A tyrosine juts from a loop of bacterial aminoglycoside nucleotidyltransferase, in a site that mixes hydrophobic side chains with acidic ones. This was the target for a series of nanobody variants. Every structure and effect on binding described here was a prediction model's presumably reasonable guess, and none was measured.

Target sequence: MKSEDVLQIVTWLERAEIPVWLDGGWGVDALLSQQTRSHSDLDLVVRLEDAGQIEQTLAIYQFAIILNELPTRFVMKDANCRSVDFHTVQQDSSGQLIQVLQDGSPFHYPQDSLAGQGRIDSNVISCITPEAQMLCHTGYNPQAKDIHDVRLLQQYFNLPLPEEYVGVVTGSE

Starting nanobody: QLQLVESGGGLVQAGGSMRLSCAASRNVVNMRVGWHRQAPGKQRELVAKIFGSRTDYADSVKGRFTISRDNTKNTVYLQMNSLKVEDTAVYYCAAIEFRLGNAYWGQGTQVTVSS

A model of the two together, with the target as the first chain:
Amino acid sequence: MKSEDVLQIVTWLERAEIPVWLDGGWGVDALLSQQTRSHSDLDLVVRLEDAGQIEQTLAIYQFAIILNELPTRFVMKDANCRSVDFHTVQQDSSGQLIQVLQDGSPFHYPQDSLAGQGRIDSNVISCITPEAQMLCHTGYNPQAKDIHDVRLLQQYFNLPLPEEYVGVVTGSE
Amino acid sequence: QLQLVESGGGLVQAGGSMRLSCAASRNVVNMRVGWHRQAPGKQRELVAKIFGSRTDYADSVKGRFTISRDNTKNTVYLQMNSLKVEDTAVYYCAAIEFRLGNAYWGQGTQVTVSS
């Protein structure tokens, strides 16, 4: 997934009036305004209510759903193996932003998690916040790419490390 | 993938104690692991969860139930004290890879609390 692909996909969705927020590795690099590593896919946070319109919009460009785990997430892929992982969000009854997990329980996003801004190739783009990014790197076994991203989030935004990264980030590069 | 096997259930008198075990086929230290229960005719409910050093409990079990883990055995425990008849349910272990979307469930173990 190249920066041109990111900008193209985001442009298609935004022209359809679908708000999107960069997430994952591209979201971290956007918050830093530089590409720090290669990315195989694109992660986006989107509103759950837009899932049907997202599918219809990207189907015009030969994307198809290859994984449906709604309401949690879904994955679309095109003929060129460009993969977009959509993480859905909604408000709970108290107005807090959540992602419903596969066991029916909520993953709670920090306050103002959709207020992030970053840059891809000098283009301003909406992102989840650095605080949301850090939390989203938890709950699974970290890989080298996750350690890389978490180190940058800590250093650039002065964020505390999640427990599973203590000793892992400081000991390796 | 990941397999979860619950054990330790059975019959216990009200006021008694019981410890459930959830044995995982691989390391779950970086996952959220939870105990759910389902009483007859009711929806499944989360009663305890552990992620890192953080634990949380449903109000109905606070002060009576304790979740813990032994990462050397890939096992998560539920210590249930001061058991009540209303604690009677099938207890399920679940492990969640948060935003990766993967959820893994055990087969369940029956807990019956008699008066």

Each variant was compared with the parent sequence, the best design up to that point. Residues were numbered sequentially along each chain.

The first variant changed the binder's CDR3 loop, taking arginine 99 to phenylalanine and alanine 103 to histidine. Arg99 had formed a salt bridge with the target's Asp23 and hydrogen bonds with its His87, Gln99 and Tyr109, while Ala103 lay against target Gln102. Predicted binding was sharply reduced. No reliable pose emerged, plausibly because phenylalanine could supply none of those polar bonds.

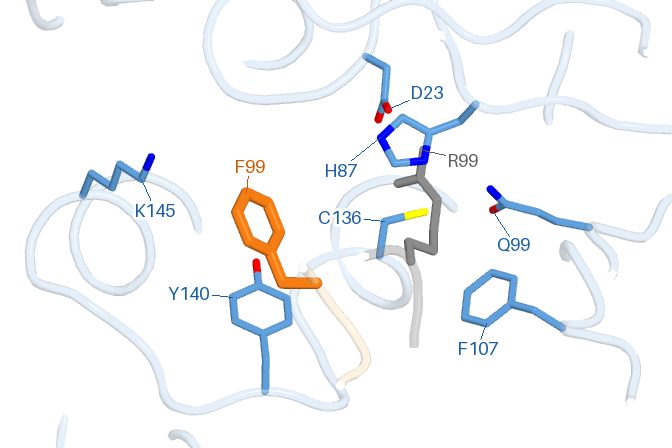
Arginine 99 to phenylalanine is overlaid on the parent's pose, with the old side chain gray, the new one orange and target residues, including Asp23 and His87, blue. Each close-up shows one of several predicted models, with close polar atoms joined by dashes; some don't hold up in repeat predictions, and the text doesn't count them.

Methionine 31 to tyrosine, in CDR1, came with leucine 100 to glycine, in CDR3. Met31 had grazed target Gly139; Leu100 had rested on target Tyr140 and hydrogen-bonded through its backbone to Arg73. This was expected to be a much weaker binder. Its placement was uncertain, and glycine may have both removed packing and loosened the loop.

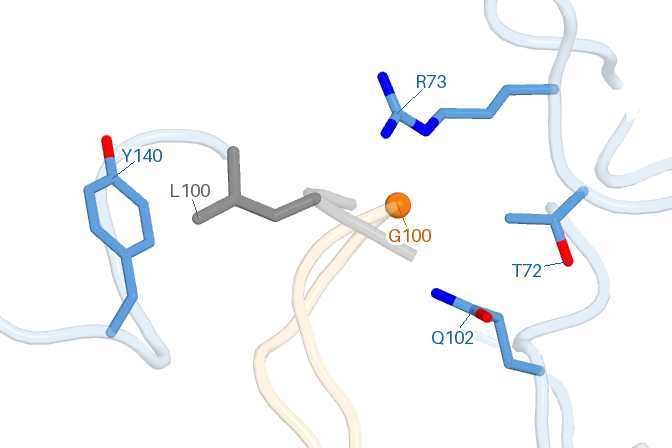
Leucine 100 to glycine is shown with target Arg73 and Tyr140.

Next were asparagine 30 to valine (CDR1) and glutamate 97 to tryptophan (CDR3). Asn30 had hydrogen-bonded to target Asn141 and the Tyr140 backbone, while Glu97 brushed target Gly139 and Tyr140. The pair was predicted to diminish binding. Tryptophan settled against that loop, but valine lost the Asn141 bond, and binder Arg99 and Leu100 also lost hydrogen bonds, suggesting that CDR3 had shifted.

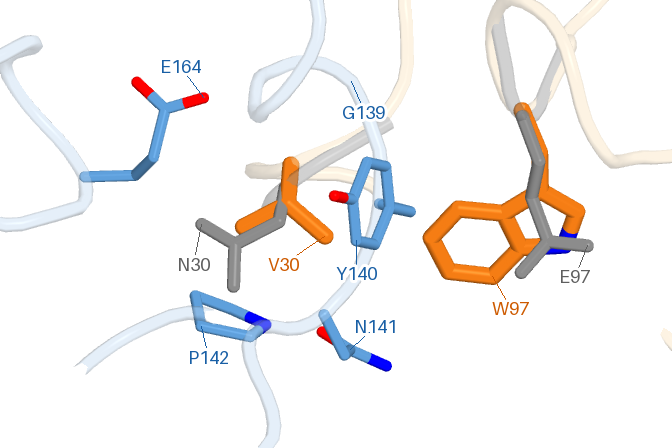
Asparagine 30 to valine and glutamate 97 to tryptophan appear beside target Tyr140 and Asn141.

Glutamate 97 to asparagine and leucine 100 to tyrosine altered two binder neighbors of target Tyr140. Predicted binding was greatly reduced. With no dependable structure, crowding by the larger tyrosine was only a possible explanation.

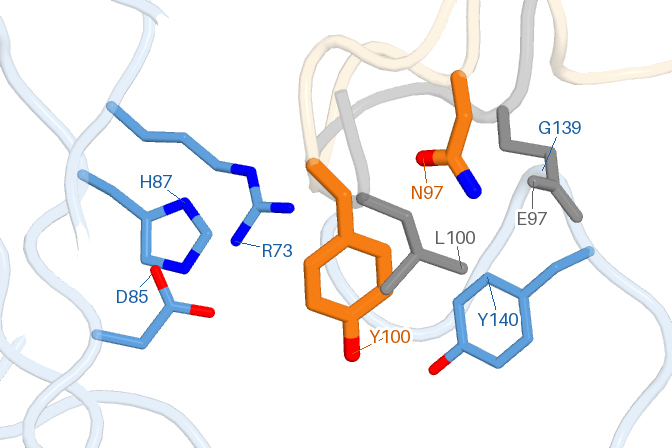
Leucine 100 to tyrosine and glutamate 97 to asparagine are drawn with target Arg73, His87 and Tyr140.

Arginine 99 to leucine replaced just the binder's partner for target Asp23. This substitution alone was predicted to diminish binding severely. No convincing complex formed, suggesting that hydrophobic bulk could not stand in for arginine's charge and hydrogen bonds.

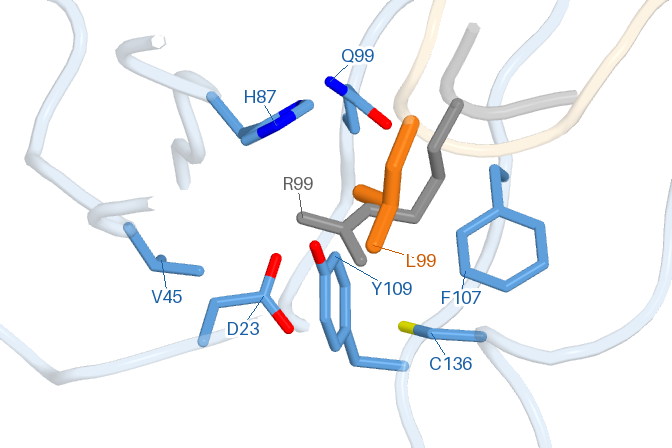
Arginine 99 to leucine is shown among target Asp23, His87 and Tyr109.

Another variant took glutamate 97 to tyrosine and glycine 101 to tyrosine. Both CDR3 residues had made only glancing contacts, Glu97 with target Gly139 and Tyr140, and Gly101 with target Glu69, Thr72, Arg73 and Gln102. A far weaker binder was expected. The pose was unresolved; perhaps the loop had no room for the added rings.

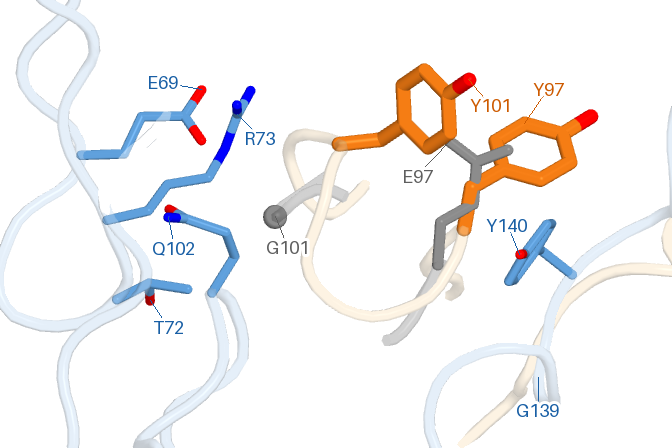
Glycine 101 to tyrosine and glutamate 97 to tyrosine appear with target Arg73, Gln102 and Tyr140.

Glycine 101 to leucine was paired with serine 53 to tyrosine in CDR2, where Ser53 had hydrogen-bonded to target Glu163. Predicted binding was heavily reduced, with no trustworthy pose. Losing the serine's bond could have contributed, as could losing glycine's small size and flexibility.

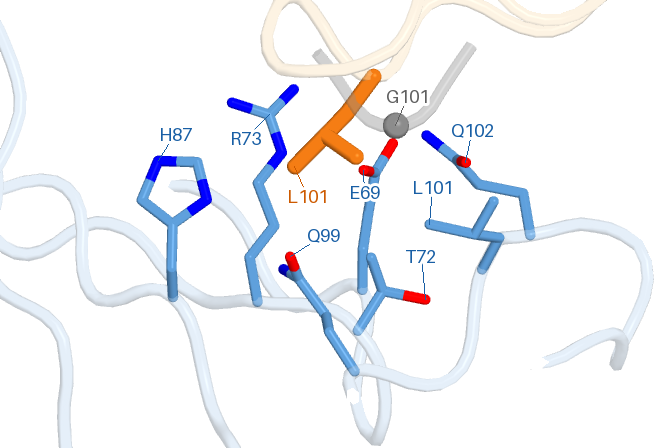
Glycine 101 to leucine is drawn near target Glu69, Arg73 and Gln102.

Arginine 99 to glutamine put a neutral polar residue where the binder had met target Asp23, His87 and Tyr109. The variant was expected to be a much weaker binder and could not be placed reliably. Polarity alone seemed insufficient: the pocket probably needed arginine's reach and positive charge.

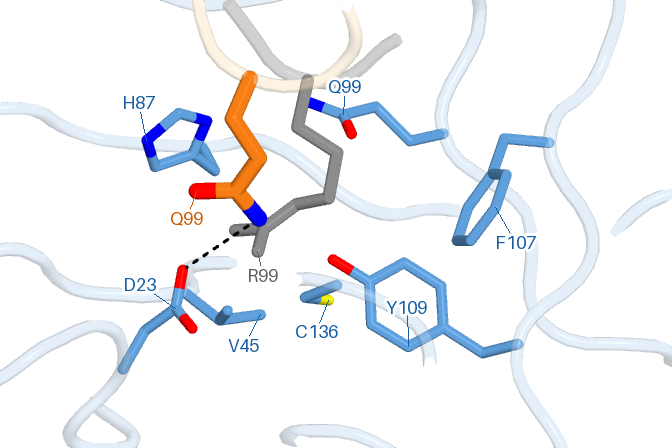
Arginine 99 to glutamine is shown with target Asp23, His87 and Tyr109.

Phenylalanine 98 to lysine replaced a CDR3 residue that had nestled against target Leu101, Phe107 and Gly139 and shared a backbone hydrogen bond with Gly139. The substitution was predicted to diminish binding drastically. No clear pose remained, likely because a flexible, charged chain suited this hydrophobic patch poorly.

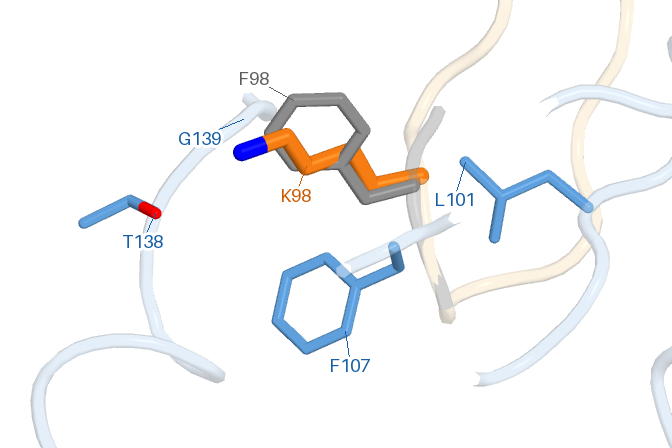
Phenylalanine 98 to lysine appears beside target Leu101, Phe107 and Gly139.

Methionine 31 to glutamine and leucine 100 to isoleucine revisited the binder residues beside target Gly139 and Tyr140. Predicted binding was improved, and this became the parent sequence. Gln31 still only skimmed Gly139, and Ile100 kept the Tyr140 contact but lost the backbone bond to target Arg73. Elsewhere, binder His36 and Ala103 gained contacts with target Asp103. A subtle reseating may have helped, though neither substitution could be credited alone.

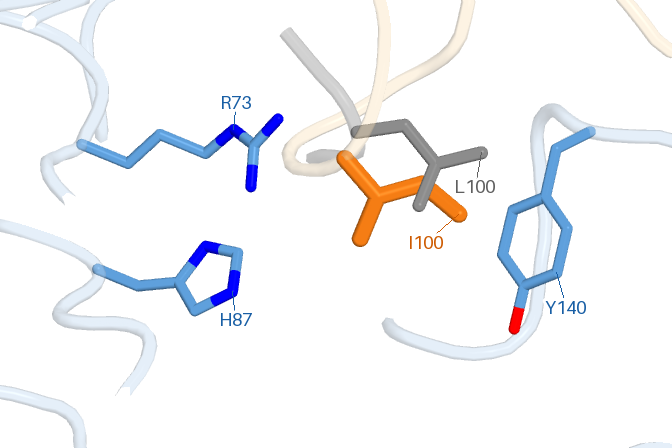
Leucine 100 to isoleucine is drawn with target Arg73, His87 and Tyr140.

On that background came phenylalanine 51 to serine (CDR2) and isoleucine 96 to arginine (CDR3). Phe51 had leaned on target Gly139, and Ile96 on target Leu101 and Asp103. A far weaker binder was expected. The complex was poorly defined, possibly because both hydrophobic side chains had turned polar.

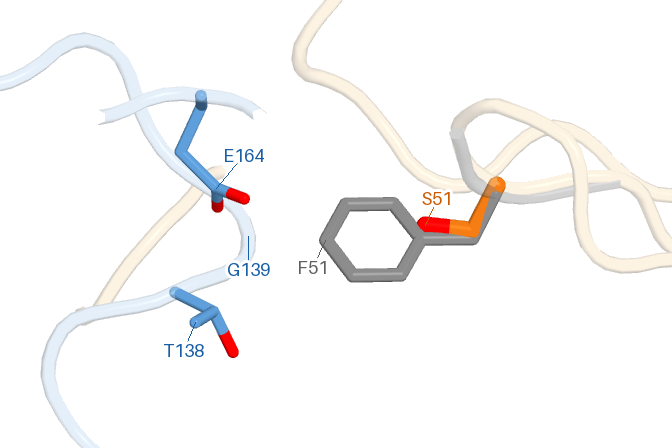
Phenylalanine 51 to serine is overlaid on the parent's pose near target Thr138, Gly139 and Glu164.

Isoleucine 96 to arginine was then made alone, at the same contact with target Leu101 and Asp103. Predicted binding was greatly reduced, and the pose was again uncertain. Despite the nearby aspartate, this position apparently needed a hydrophobic partner for Leu101.

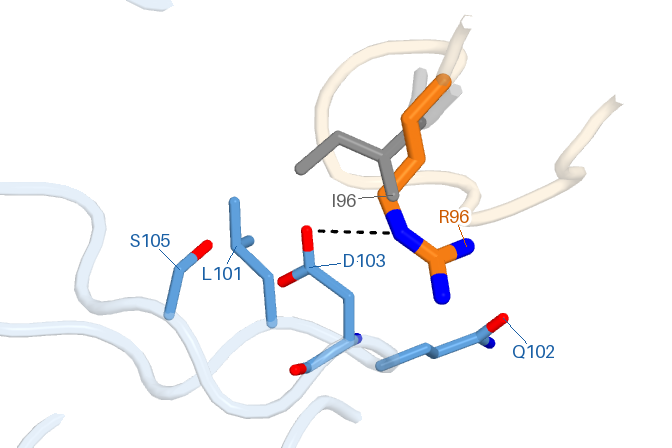
Isoleucine 96 to arginine is shown with target Leu101 and Asp103.

Glycine 52 to arginine added a side chain in CDR2, where glycine had scarcely reached target Glu163. It was predicted to boost binding strongly and joined the parent sequence. Arg52 lay against target Glu164, binder Arg54 gained a salt bridge to Glu163, and binder Phe51 and Phe98 met target Tyr140. Extra positive charge probably complemented the acidic helix.

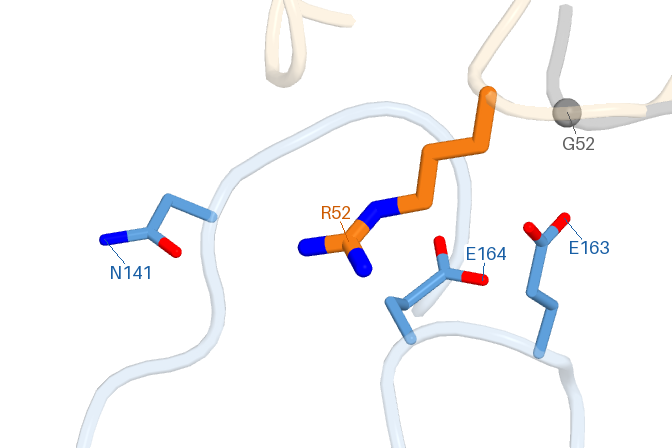
Glycine 52 to arginine appears beside target Asn141, Glu163 and Glu164.

Arginine 32 to isoleucine, in CDR1, accompanied phenylalanine 51 to valine. Arg32 had made a salt bridge to target Asp103 and a hydrogen bond to Ser105; Phe51 had contacted target Gly139 and Tyr140. This variant was expected to be a stronger binder, and both substitutions were carried forward. The new side chains hardly touched the target, so their own contacts did not explain the gain. They may have let the nanobody settle differently, since binder Asn30 regained its backbone bond to Tyr140 and reached target Glu164.

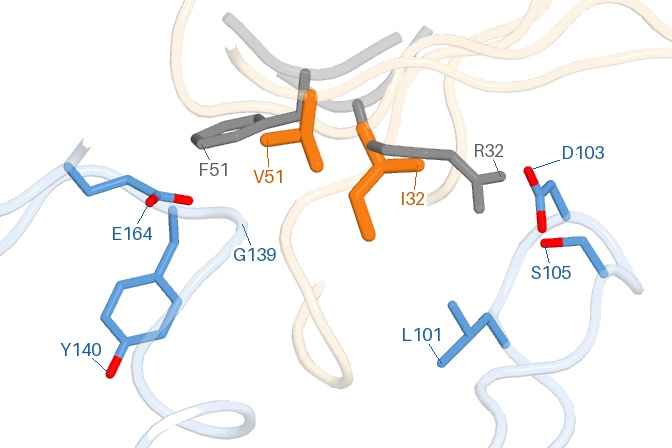
Phenylalanine 51 to valine and arginine 32 to isoleucine are drawn with target Asp103, Gly139 and Glu164.

Isoleucine 96 to phenylalanine enlarged the binder residue lying against target Leu101, Gln102 and Asp103. Predicted binding was essentially unchanged, so the parent sequence stayed. The ring met the same residues while contacts elsewhere came and went, suggesting that hydrophobic character mattered more here than exact shape.

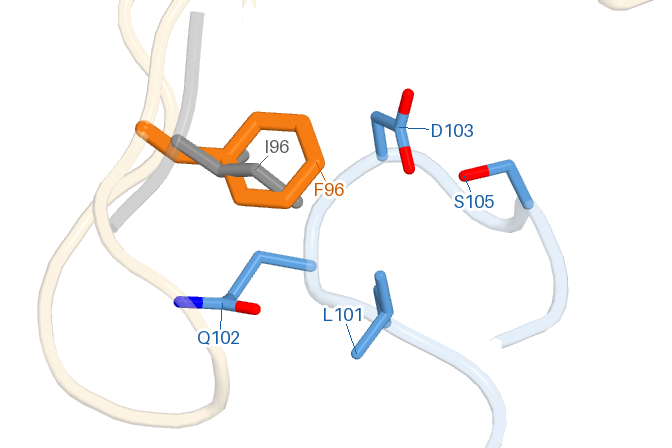
Isoleucine 96 to phenylalanine is shown with target Leu101, Gln102 and Asp103.

Asparagine 30 to phenylalanine was combined with isoleucine 96 to arginine. Asn30 had touched target Tyr140, Asn141 and Glu164, and Ile96 the target stretch from Leu101 to Asp103. Together they were predicted to diminish binding steeply, leaving no credible pose. Arg96 was the likelier cause, given its effect alone on an earlier parent.

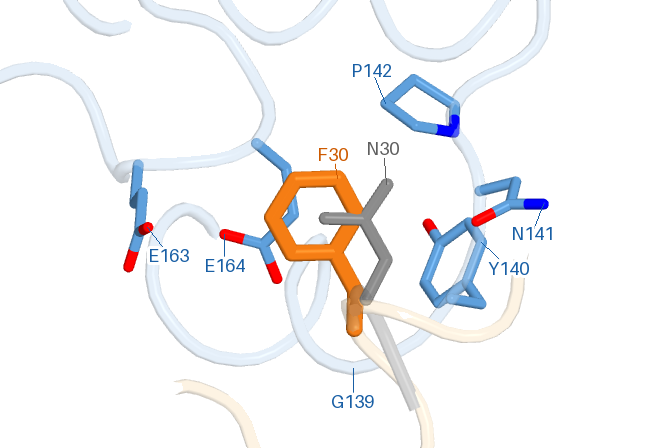
Asparagine 30 to phenylalanine appears among target Tyr140, Asn141, Glu163 and Glu164.

By itself, asparagine 30 to phenylalanine replaced the binder amide that had hydrogen-bonded to target Asn141. Predicted binding was reduced. Phe30 kept the backbone bond to target Tyr140 and reached Pro142, but the added packing apparently did not repay the lost Asn141 bond.

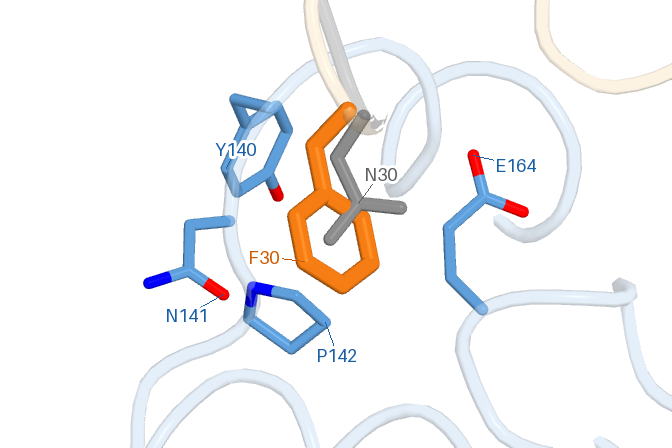
Asparagine 30 to phenylalanine is drawn with target Tyr140, Asn141 and Pro142.

The best design overall carried methionine 31 to glutamine, arginine 32 to isoleucine, phenylalanine 51 to valine, glycine 52 to arginine and leucine 100 to isoleucine. It had a confidently modelled interface and was expected to be a much stronger binder than the start.

Its sequence: QLQLVESGGGLVQAGGSMRLSCAASRNVVNQIVGWHRQAPGKQRELVAKIVRSRTDYADSVKGRFTISRDNTKNTVYLQMNSLKVEDTAVYYCAAIEFRIGNAYWGQGTQVTVSS

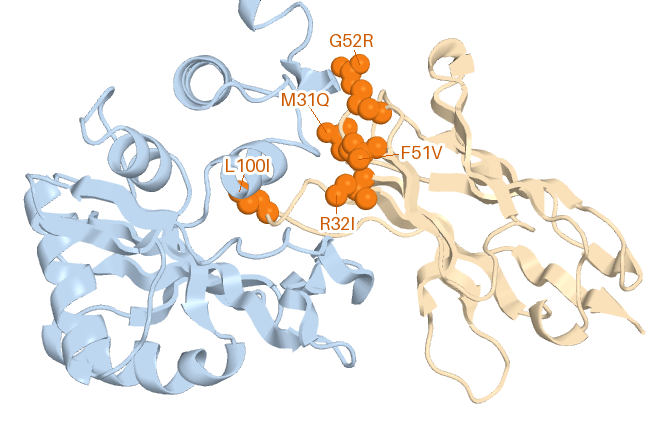
The whole complex shows the target in pale blue and the binder in pale orange, with side chains that differ from the start as orange spheres.

Against this target, the predictions favored a binder anchored by CDR3: arginine at 99 for the target's Asp23 pocket, phenylalanine at 98 for its Leu101 and Phe107, and a hydrophobic residue at 96. They also favored asparagine at 30 to hydrogen-bond with target Asn141, and arginine at 52 facing the acidic Glu163 and Glu164. Evidence for isoleucine at 100, glycine at 101 and smaller hydrophobic residues at 32 and 51 came only from paired substitutions. The changes to avoid were neutralizing position 99, adding positive charge at 96 or 98, and trading the hydrogen bond at 30 for hydrophobic contact.